Target, a DUF503 domain-containing protein (possibly one domain of it): MTIGFCLLELYLPESGSLKGKRSILEGLTKRVRNKFNISISELSDNDLWQKAVLGVAIVCNDSRHANQVLSKVVDLVQKDHRVHLVDYSLEMI

Starting antibody Fv: VH: EVQLVESGGGLVQPGGSLRLSCAASGYTFSDSKINWVRQAPGKGLEWVGWINPNNGETTYAADFKRRFTFSLDTSKSTAYLQMNSLRAEDTAVYYCAKLPKPTEPNPQYEGVWGQGTLVTVSS VL: DIQLTQSPSSLSASVGDRVTITCSASQDIYDDLNWYQQKPGKAPKVLIYFAANLQSGVPSRFSGSGSGTDFTLTISSLQPEDFATYYCQQLYDDVYTFGQGTKVEIK

Folding the sequences together gives this model.
């Protein structure tokens, strides 16, 4: 039994408001949920329009599978035009 | 084997109501949205909406919001489509479907359509 | 709502022909597009998901390509069982939509 956990640090250079930030993040998180069987949420509690932290989690039987799925989530985020991935971390528990 | 089976179709008069069922098997019911799609005779596919068994969230195409309601019985792995105030133009085959995810080759996440159930709305 | 326009609406082809069907979206949908095949009197089945991924059990003569607004389904060598109607469908936003369909007929 493995829990895979990924933190994504995002910069949103084109966001001009908190409403705009929420719209971008909502669109991104919905797209991730549509493609992957994972849980995703914004974890950041600051009100900066141009920054966000997302948490992604997966529970499965195989740490290799968890890593592969989370790596594909990172790839999806890197390709999204609306955000810049500043940093990320992967951890298997 | 992943399988979706619709039931509950039949003949109903205009203004009537009907509830369709979509029984799911062979996968973890909460992992995938259930989509409802209909097809009138000789016409294309029309998306009705989806329900997410994980959290109960629903989305409907605008034309159906007021008359159609989705629900679930998670203990039976079954989704329902309640149709009210039926009209002749609601005559169609109604499908349920789950859509594939590109997470890994896993039979549990393959896309599957049910066989459909016919609803006829006629006097 | 995101509109999908398929081209052509119908075509006639012979066994062995290469067939190309296009789907154009009214806005950028990245690769969030599926392709379905439907034979008369039957339920649709999934051919391609997320633009280019072949569903298990679908013959390799089927392929999908494209991203953004323009997508293509290709059948490299048409077989007798491929005469059907083909639909694209976007799943980018919460409200999904289908293309109008493309009927592939025997010449």
């Amino acid at each position: 039994m493995t829990i895979g956990f990924c933190l994504l640090e995002l910069y949103l250079p084109e966001s001009g408001s908190l409403k705009g930030k929420r719209s971008i993040l909502e669109g991104l998180t919905k797209r991730v949920r549509n493609k992957f069987n994972i849980s995703i949420s914004e974890l950041s509690d600051n009100d900066l329009w141009q920054k966000a932290v997302l948490g992604v989690a997966i529970v499965c039987n195989d740490s290799r599978h968890a890593n592969q799925v989370l790596s594909k989530v990172v790839d999806l985020v890197q390709k999204d035009h609306r955000v810049h991935l500043v940093d990320y971390s992967l951890e298997m528990i | 084997e992943v399988q979706l089976v619709e039931s509950g179709g039949g003949l109903v008069q205009p203004g009537g109501s009907l509830r369709l069922s979509c029984a799911a098997s062979g996968y973890t019911f909460s992992d995938s949205k259930i989509n409802w799609v209909r097809q009138a005779p000789g016409k294309g596919l029309e998306w009705v909406g989806w329900i997410n068994p994980n959290n109960g969230e629903t989305t409907y195409a605008a034309d159906f919001k007021r008359r159609f309601t989705f629900s679930l019985d998670t203990s039976k792995s079954t989704a329902y489509l309640q149709m009210n105030s039926l009209r002749a133009e609601d005559t169609a085959v109604y499908y349920c479907a789950k859509l594939p995810k590109p997470t890994e080759p896993n039979p549990q996440y393959e896309g599957v359509w049910g066989q459909g159930t016919l609803v006829t709305v006629s006097s | 709502d995101i509109q999908l326009t398929q081209s052509p609406s119908s075509l006639s082809a012979s066994v062995g022909d290469r067939v190309t069907i296009t789907c154009s979206a009214s806005q950028d949908i990245y690769d969030d597009l599926n392709w379905y095949q439907q034979k008369p009197g039957k339920a649709p089945k999934v051919l391609i998901y997320f633009a280019a991924n072949l569903q298990s059990g679908v013959p390799s003569r089927f392929s999908g390509s494209g991203s953004g607004t323009d997508f293509t389904l290709t059948i490299s060598s048409l077989q007798p069982e491929d005469f059907a109607t083909y639909y694209c469908q976007q799943l980018y936003d919460d409200v999904y939509t289908f293309g109008q369909g493309t009927k592939v007929e025997i010449k």

The site centred on a basic helical stretch of the target (Lys30, Arg31, Arg33, Asn34, Lys35) and the loop residues Phe36 and Asn37, with His65 on another helix and Asp80 and His81 in another loop. Binder residues carry H: or L: for the heavy or light chain, and unprefixed residues are the target's. Numbering is sequential along each chain. All structures and outcomes here were computed, and none was measured.

In the starting design, light-chain aspartates paired with Lys30, Arg31 and Lys35, while CDR-H3 lay along Lys35, Phe36 and Asn37 and reached His65.

The first candidate carried H:Pro102→Leu in CDR-H3 and was predicted to far outperform the starting design. The proline had rested against Lys35. Leucine packed on Phe36 and made a backbone-to-backbone hydrogen bond with Lys35, probably helped by having the amide NH that proline lacks. L:Tyr96 also gained a hydrogen bond to Asn34, while H:Thr103 left Phe36. This became the current lead.

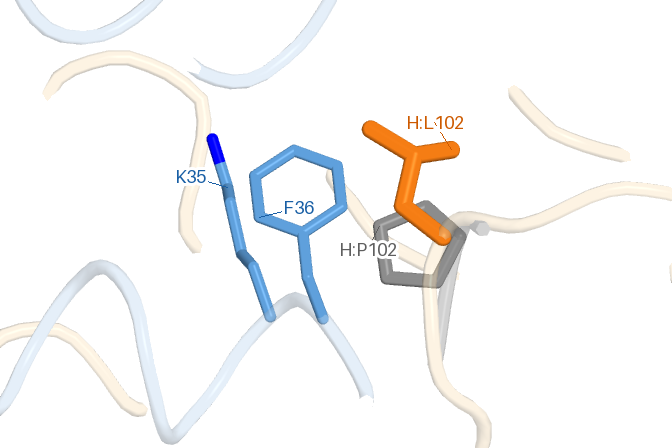
H:Pro102→Leu beside Lys35 and Phe36, with the old side chain in gray, the new one in orange and target residues in blue. Each close-up shows one of several predicted models, with close polar atoms joined by dashes; the text counts only contacts that most of the models share.

When L:Asp94→Glu was made in CDR-L3, the current lead was about matched in predicted binding. Both acids formed a salt bridge with Lys30, whose flexible side chain could apparently accommodate either length. The substitution was not kept.

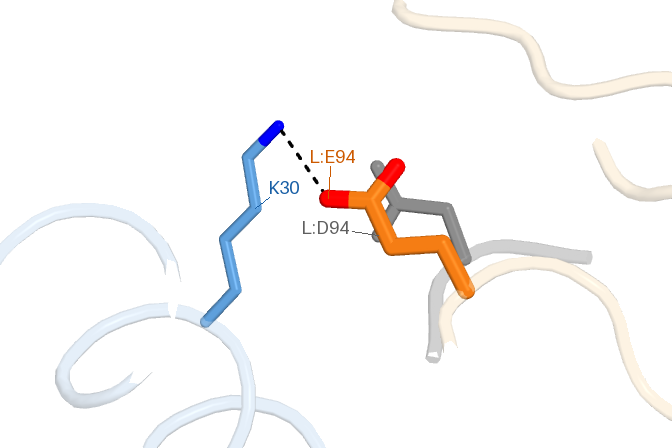
L:Asp94→Glu beside Lys30.

With L:Asp32→Pro in CDR-L1, the modelled complex seemed far more loosely bound. The aspartate had packed against Arg31 and formed salt bridges with both Arg31 and Lys35. The candidate could not be placed reliably on the target, plausibly because proline removed that charge and constrained the loop. It was dropped.

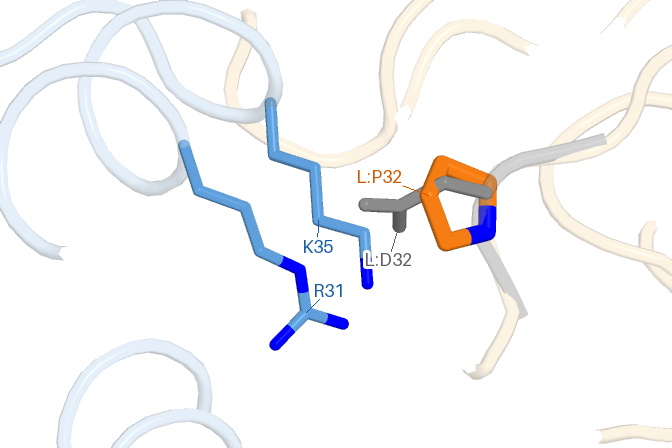
L:Asp32→Pro near Arg31 and Lys35, with the variant laid onto the earlier design's pose.

Introducing H:Lys33→His/L:Asp94→Gln gave a decline in predicted binding. In CDR-H1, the lysine had hydrogen-bonded to Asn34, which the shorter histidine only grazed. Glutamine lay against Lys30 but could not form a salt bridge. L:Tyr30 also lost its packing on His81, and L:Asp31 its bridge to Arg31. Either substitution could have been responsible, and neither was kept.

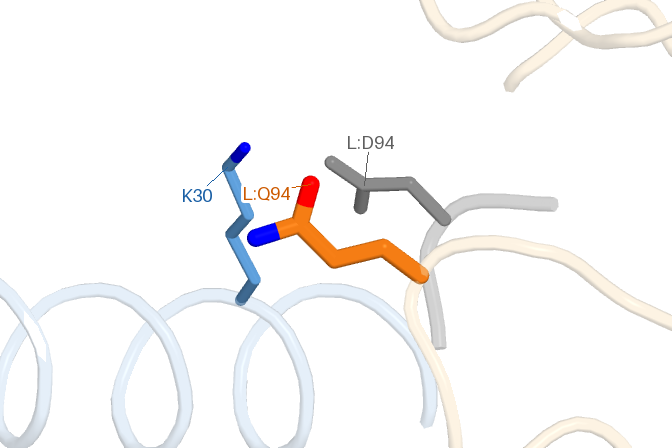
L:Asp94→Gln beside Lys30.

The candidate carrying H:Tyr109→Thr/L:Asp28→Leu roughly matched the current lead in predicted binding. Threonine in CDR-H3 gave up the tyrosine's hydrogen bond and packing with Asn37. Leucine in CDR-L1 packed on His81, which the aspartate had hardly reached, and H:Thr103 picked up Val69. Gains and losses may have cancelled, and the lead stood.

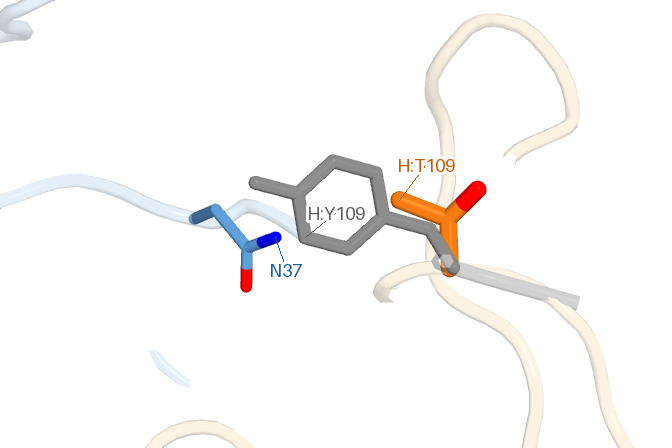
H:Tyr109→Thr beside Asn37.

After H:Lys101→Arg/L:Asp94→Ser, the current lead remained the better predicted binder. Arginine in CDR-H3 kept the lysine's hydrogen bond to the Arg33 backbone and its packing along Lys35, Phe36 and Asn37, and added a hydrogen bond to Asn37. Serine had no lasting contact with the target. The lost Lys30 salt bridge was a likely cost, though neither substitution was tested alone.

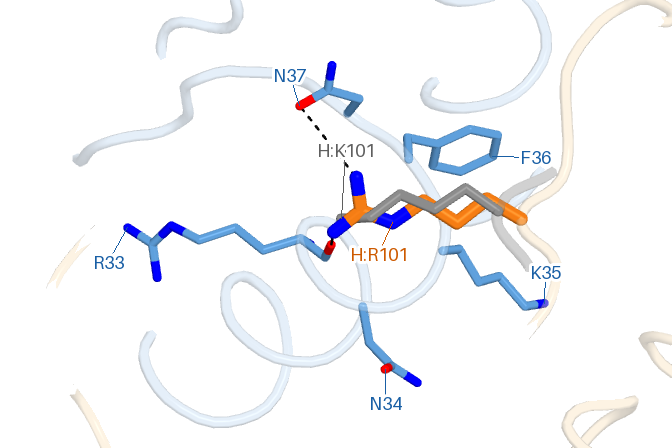
H:Lys101→Arg beside Arg33, Asn34, Lys35, Phe36 and Asn37.

With L:Phe50→Arg in CDR-L2, the modelled complex seemed much more loosely bound. The phenylalanine had packed on Lys35, and no dependable pose emerged without it. Trading an aromatic ring for a positive charge beside a lysine probably both removed packing and added repulsion. The candidate was discarded.

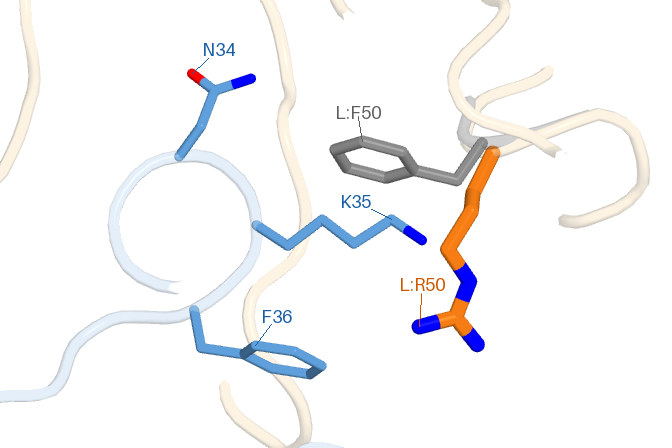
L:Phe50→Arg near Asn34, Lys35 and Phe36, with the variant laid onto the earlier design's pose.

Introducing H:Leu102→Ile/H:Tyr109→His/L:Phe50→Ile brought a large decline in predicted binding. The original residues had together engaged Lys35, Phe36 and Asn37, so the candidate disturbed one short stretch of the target from several directions. Its pose was too uncertain to show new contacts or to single out a cause, and the lead was unchanged.

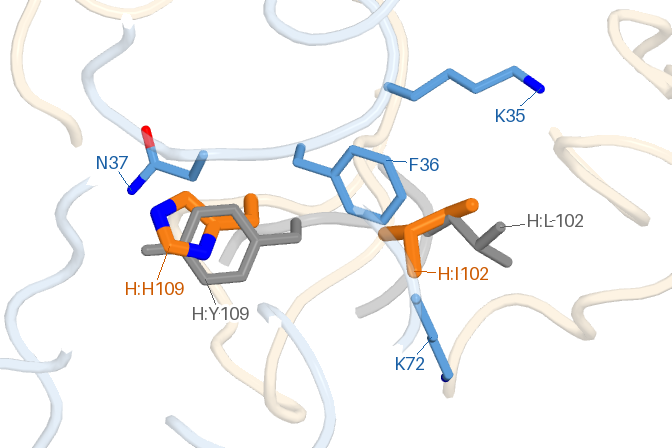
H:Leu102→Ile/H:Tyr109→His with Lys35, Phe36, Asn37 and Lys72.

The candidate carrying H:Leu99→Ile/H:Thr103→Asp/L:Phe50→Trp was predicted to outperform the current lead. H:Thr103 had hydrogen-bonded to His65, whereas the aspartate packed among Phe36, Asn37 and Val69 and bonded to the Asn37 backbone. Tryptophan's larger ring covered Asn34 as well as Lys35, and the H:Leu102 backbone gained a hydrogen bond to Lys72. Neither residue at H:99 held a target contact. Broader packing may explain the gain, but the credit could not be divided. All three substitutions were carried forward.

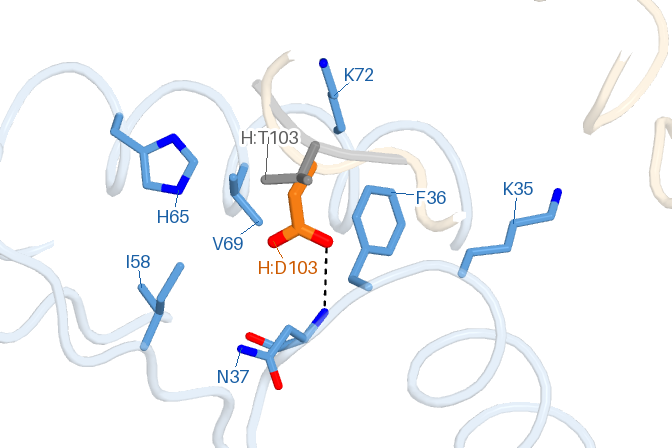
H:Thr103→Asp among Lys35, Phe36, Asn37, Ile58, His65, Val69 and Lys72.

When L:Tyr30→Phe was made in CDR-L1, predicted binding stayed about level with the current lead. The ring still packed on Arg31, Asp80 and His81, and now met Arg82, while the hydrogen bond to the His81 backbone disappeared. This suggested that the ring mattered more than the hydroxyl. Tyrosine was retained.

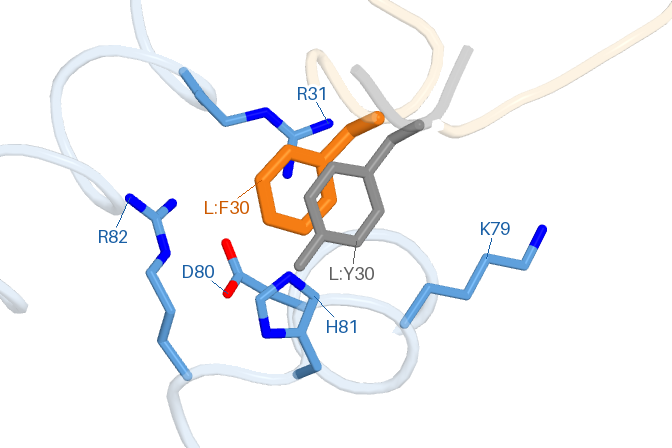
L:Tyr30→Phe beside Arg31, Lys79, Asp80, His81 and Arg82.

With the reversion H:Leu102→Pro, the modelled complex seemed far more loosely bound. Proline kept only the packing on Lys35, losing Phe36 and the backbone hydrogen bonds to Lys35 and Lys72. Its neighbours suffered too: H:Lys101 released the Arg33 backbone, and H:Asp103 came away from Asn37. This mirrored the first candidate and suggested that H:102 helped seat the surrounding loop. Leucine stayed.

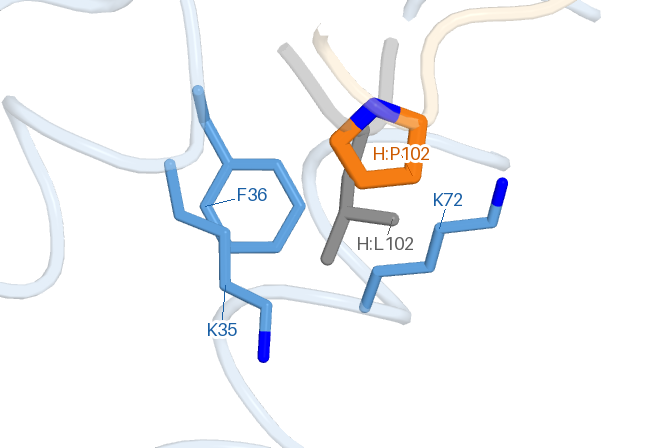
H:Leu102→Pro beside Lys35, Phe36 and Lys72.

Introducing H:Pro105→Phe/L:Asp94→Glu gave an improvement in predicted binding. The CDR-H3 proline had made no lasting contact, whereas phenylalanine packed against His65 and Gln68. Glutamate kept the Lys30 salt bridge. H:Asp103 traded its bond to the Asn37 backbone for a hydrogen bond and packing with His65. H:Leu102 now packed on Lys72 instead of bonding to it, and lost its packing on Lys35. Since L:Asp94→Glu alone had been neutral in an earlier lead, the new ring was the likelier source of the gain. This candidate became the current lead.

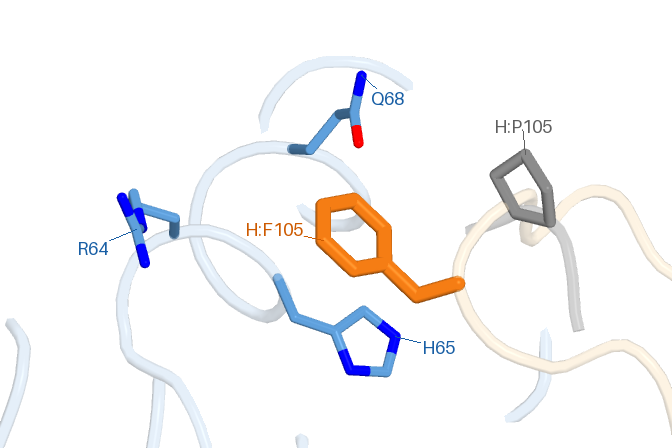
H:Pro105→Phe near Arg64, His65 and Gln68, with the old binder laid onto the new pose.

The candidate carrying H:Asp31→Leu/L:Asp31→Glu/L:Tyr92→Trp was predicted to fall far short of the current lead. Leucine in CDR-H1 lost the aspartate's hydrogen bond to Asn37. L:Asp31 had bridged both Arg31 and Lys35, but glutamate held only Arg31. Tryptophan in CDR-L3 kept the packing on Arg31 and added Arg82. Elsewhere H:Glu57 gained a bridge to Lys30, but H:Glu104 lost Lys72, H:Phe105 lost Gln68 and H:Lys101 lost Asn37. The scattered polar losses may have outweighed the additions, and none of the substitutions was kept.

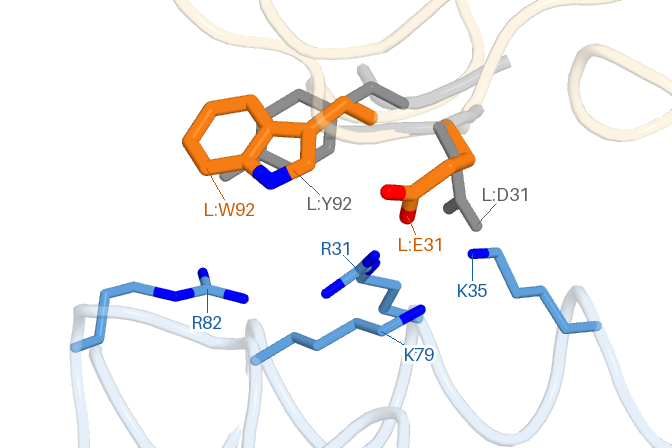
L:Asp31→Glu/L:Tyr92→Trp beside Arg31, Lys35, Lys79 and Arg82.

After H:Lys33→Arg/H:Gln108→Gly/L:Tyr30→Phe, the current lead was roughly matched as a predicted binder. Arginine preserved the hydrogen bond to Asn34, and H:108 in CDR-H3 had no lasting contact either way. Phenylalanine again exchanged the His81 hydrogen bond for packing on Arg82. Nearby contacts shuffled, with L:Tyr92 bonding to Arg82 and L:Tyr96 releasing Asn34. The lead was not replaced.

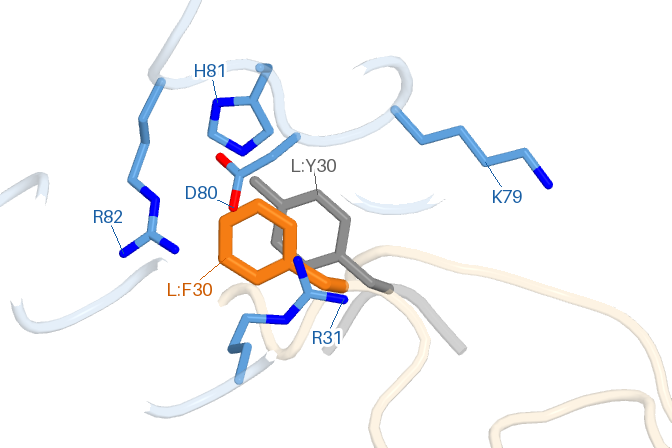
L:Tyr30→Phe with Arg31, Lys79, Asp80, His81 and Arg82.

With L:Tyr30→Phe/L:Tyr96→Asn, the modelled complex seemed about as tightly bound. Phenylalanine behaved as before. The short asparagine in CDR-L3 did not reproduce the tyrosine's hydrogen bond to Asn34, and the L:Leu91 backbone lost its bond to that residue too. Those bonds appeared dispensable, or were offset by new contacts such as L:Tyr92 with Arg82. The lead stood.

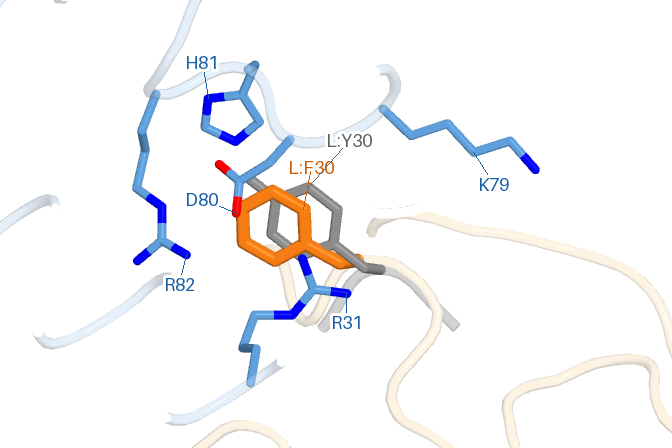
L:Tyr30→Phe next to Arg31, Lys79, Asp80, His81 and Arg82.

Introducing H:Lys33→Arg/L:Tyr96→Asn produced no clear shift in predicted binding. Both positions lost their hydrogen bonds to Asn34, with arginine only brushing it, which again suggested that these bonds contributed little. L:Glu94 lost its salt bridge to Lys30, but H:Glu57 formed one in its place. Neither substitution was adopted.

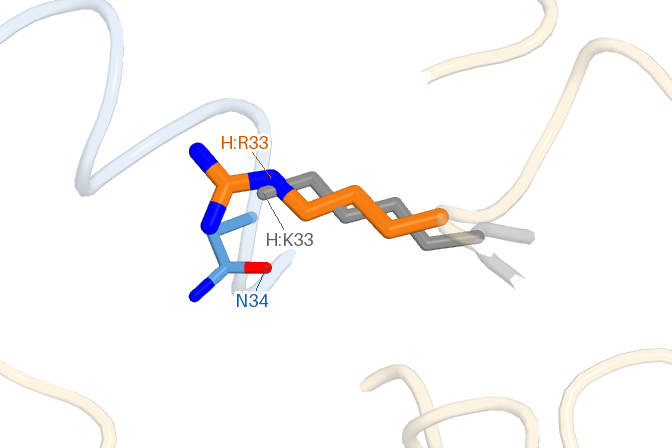
H:Lys33→Arg beside Asn34.

The candidate carrying H:Asp103→Glu/H:Glu104→Gln/L:Asp31→Thr was predicted to underperform the current lead. Glutamate at H:103 left His65, packed on Phe36, Val69 and Lys72, and took over the Lys72 salt bridge from H:104, where glutamine made no lasting contact. Threonine replaced the salt bridges to Arg31 and Lys35 with a hydrogen bond to Lys35. Less negative charge against a basic surface was a plausible cause, though the effects were not separated. The candidate was set aside.

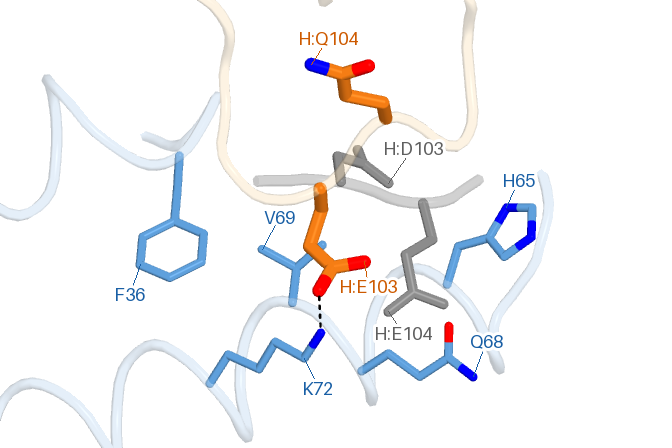
H:Asp103→Glu/H:Glu104→Gln near Phe36, His65, Gln68, Val69 and Lys72.

The best design overall carried H:Leu99→Ile/H:Pro102→Leu/H:Thr103→Asp/H:Pro105→Phe/L:Phe50→Trp/L:Asp94→Glu. It was predicted to bind far better than the starting design, with a confidently modelled interface.

Final sequence: VH: EVQLVESGGGLVQPGGSLRLSCAASGYTFSDSKINWVRQAPGKGLEWVGWINPNNGETTYAADFKRRFTFSLDTSKSTAYLQMNSLRAEDTAVYYCAKIPKLDEFNPQYEGVWGQGTLVTVSS VL: DIQLTQSPSSLSASVGDRVTITCSASQDIYDDLNWYQQKPGKAPKVLIYWAANLQSGVPSRFSGSGSGTDFTLTISSLQPEDFATYYCQQLYDEVYTFGQGTKVEIK

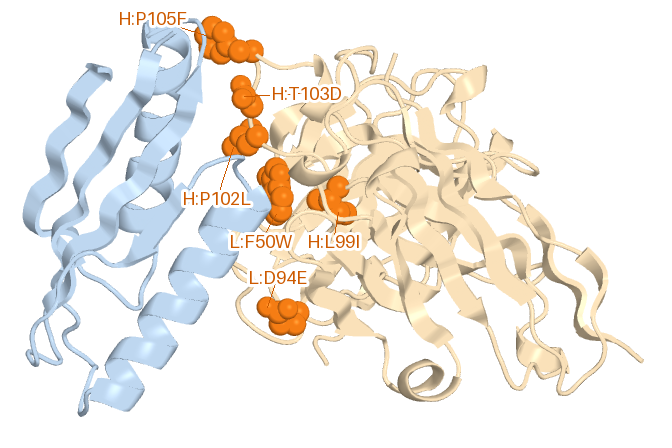
The whole final complex, with the target in pale blue, the binder in pale orange and side chains that differ from the start as orange spheres.

The predictions favored a binder that met this target's basic residues with acids and packed closely around Lys35 and Phe36. The clearest preferences, each tested by a single substitution, were leucine over proline at H:102, aspartate over proline at L:32, and an aromatic ring over arginine at L:50. Evidence from combined substitutions also favored aspartate at L:31 facing Arg31 and Lys35, either acid at L:94 facing Lys30, tryptophan at L:50, and H:Asp103, H:Glu104 and H:Phe105 along the helix running from His65 to Lys72.

The models tolerated either tyrosine or phenylalanine at L:30, arginine at H:33 and the loss of L:Tyr96's bond to Asn34. They argued against proline at H:102 or L:32, positive charge at L:50, and giving up the acids that faced Lys30, Arg31 and Lys35.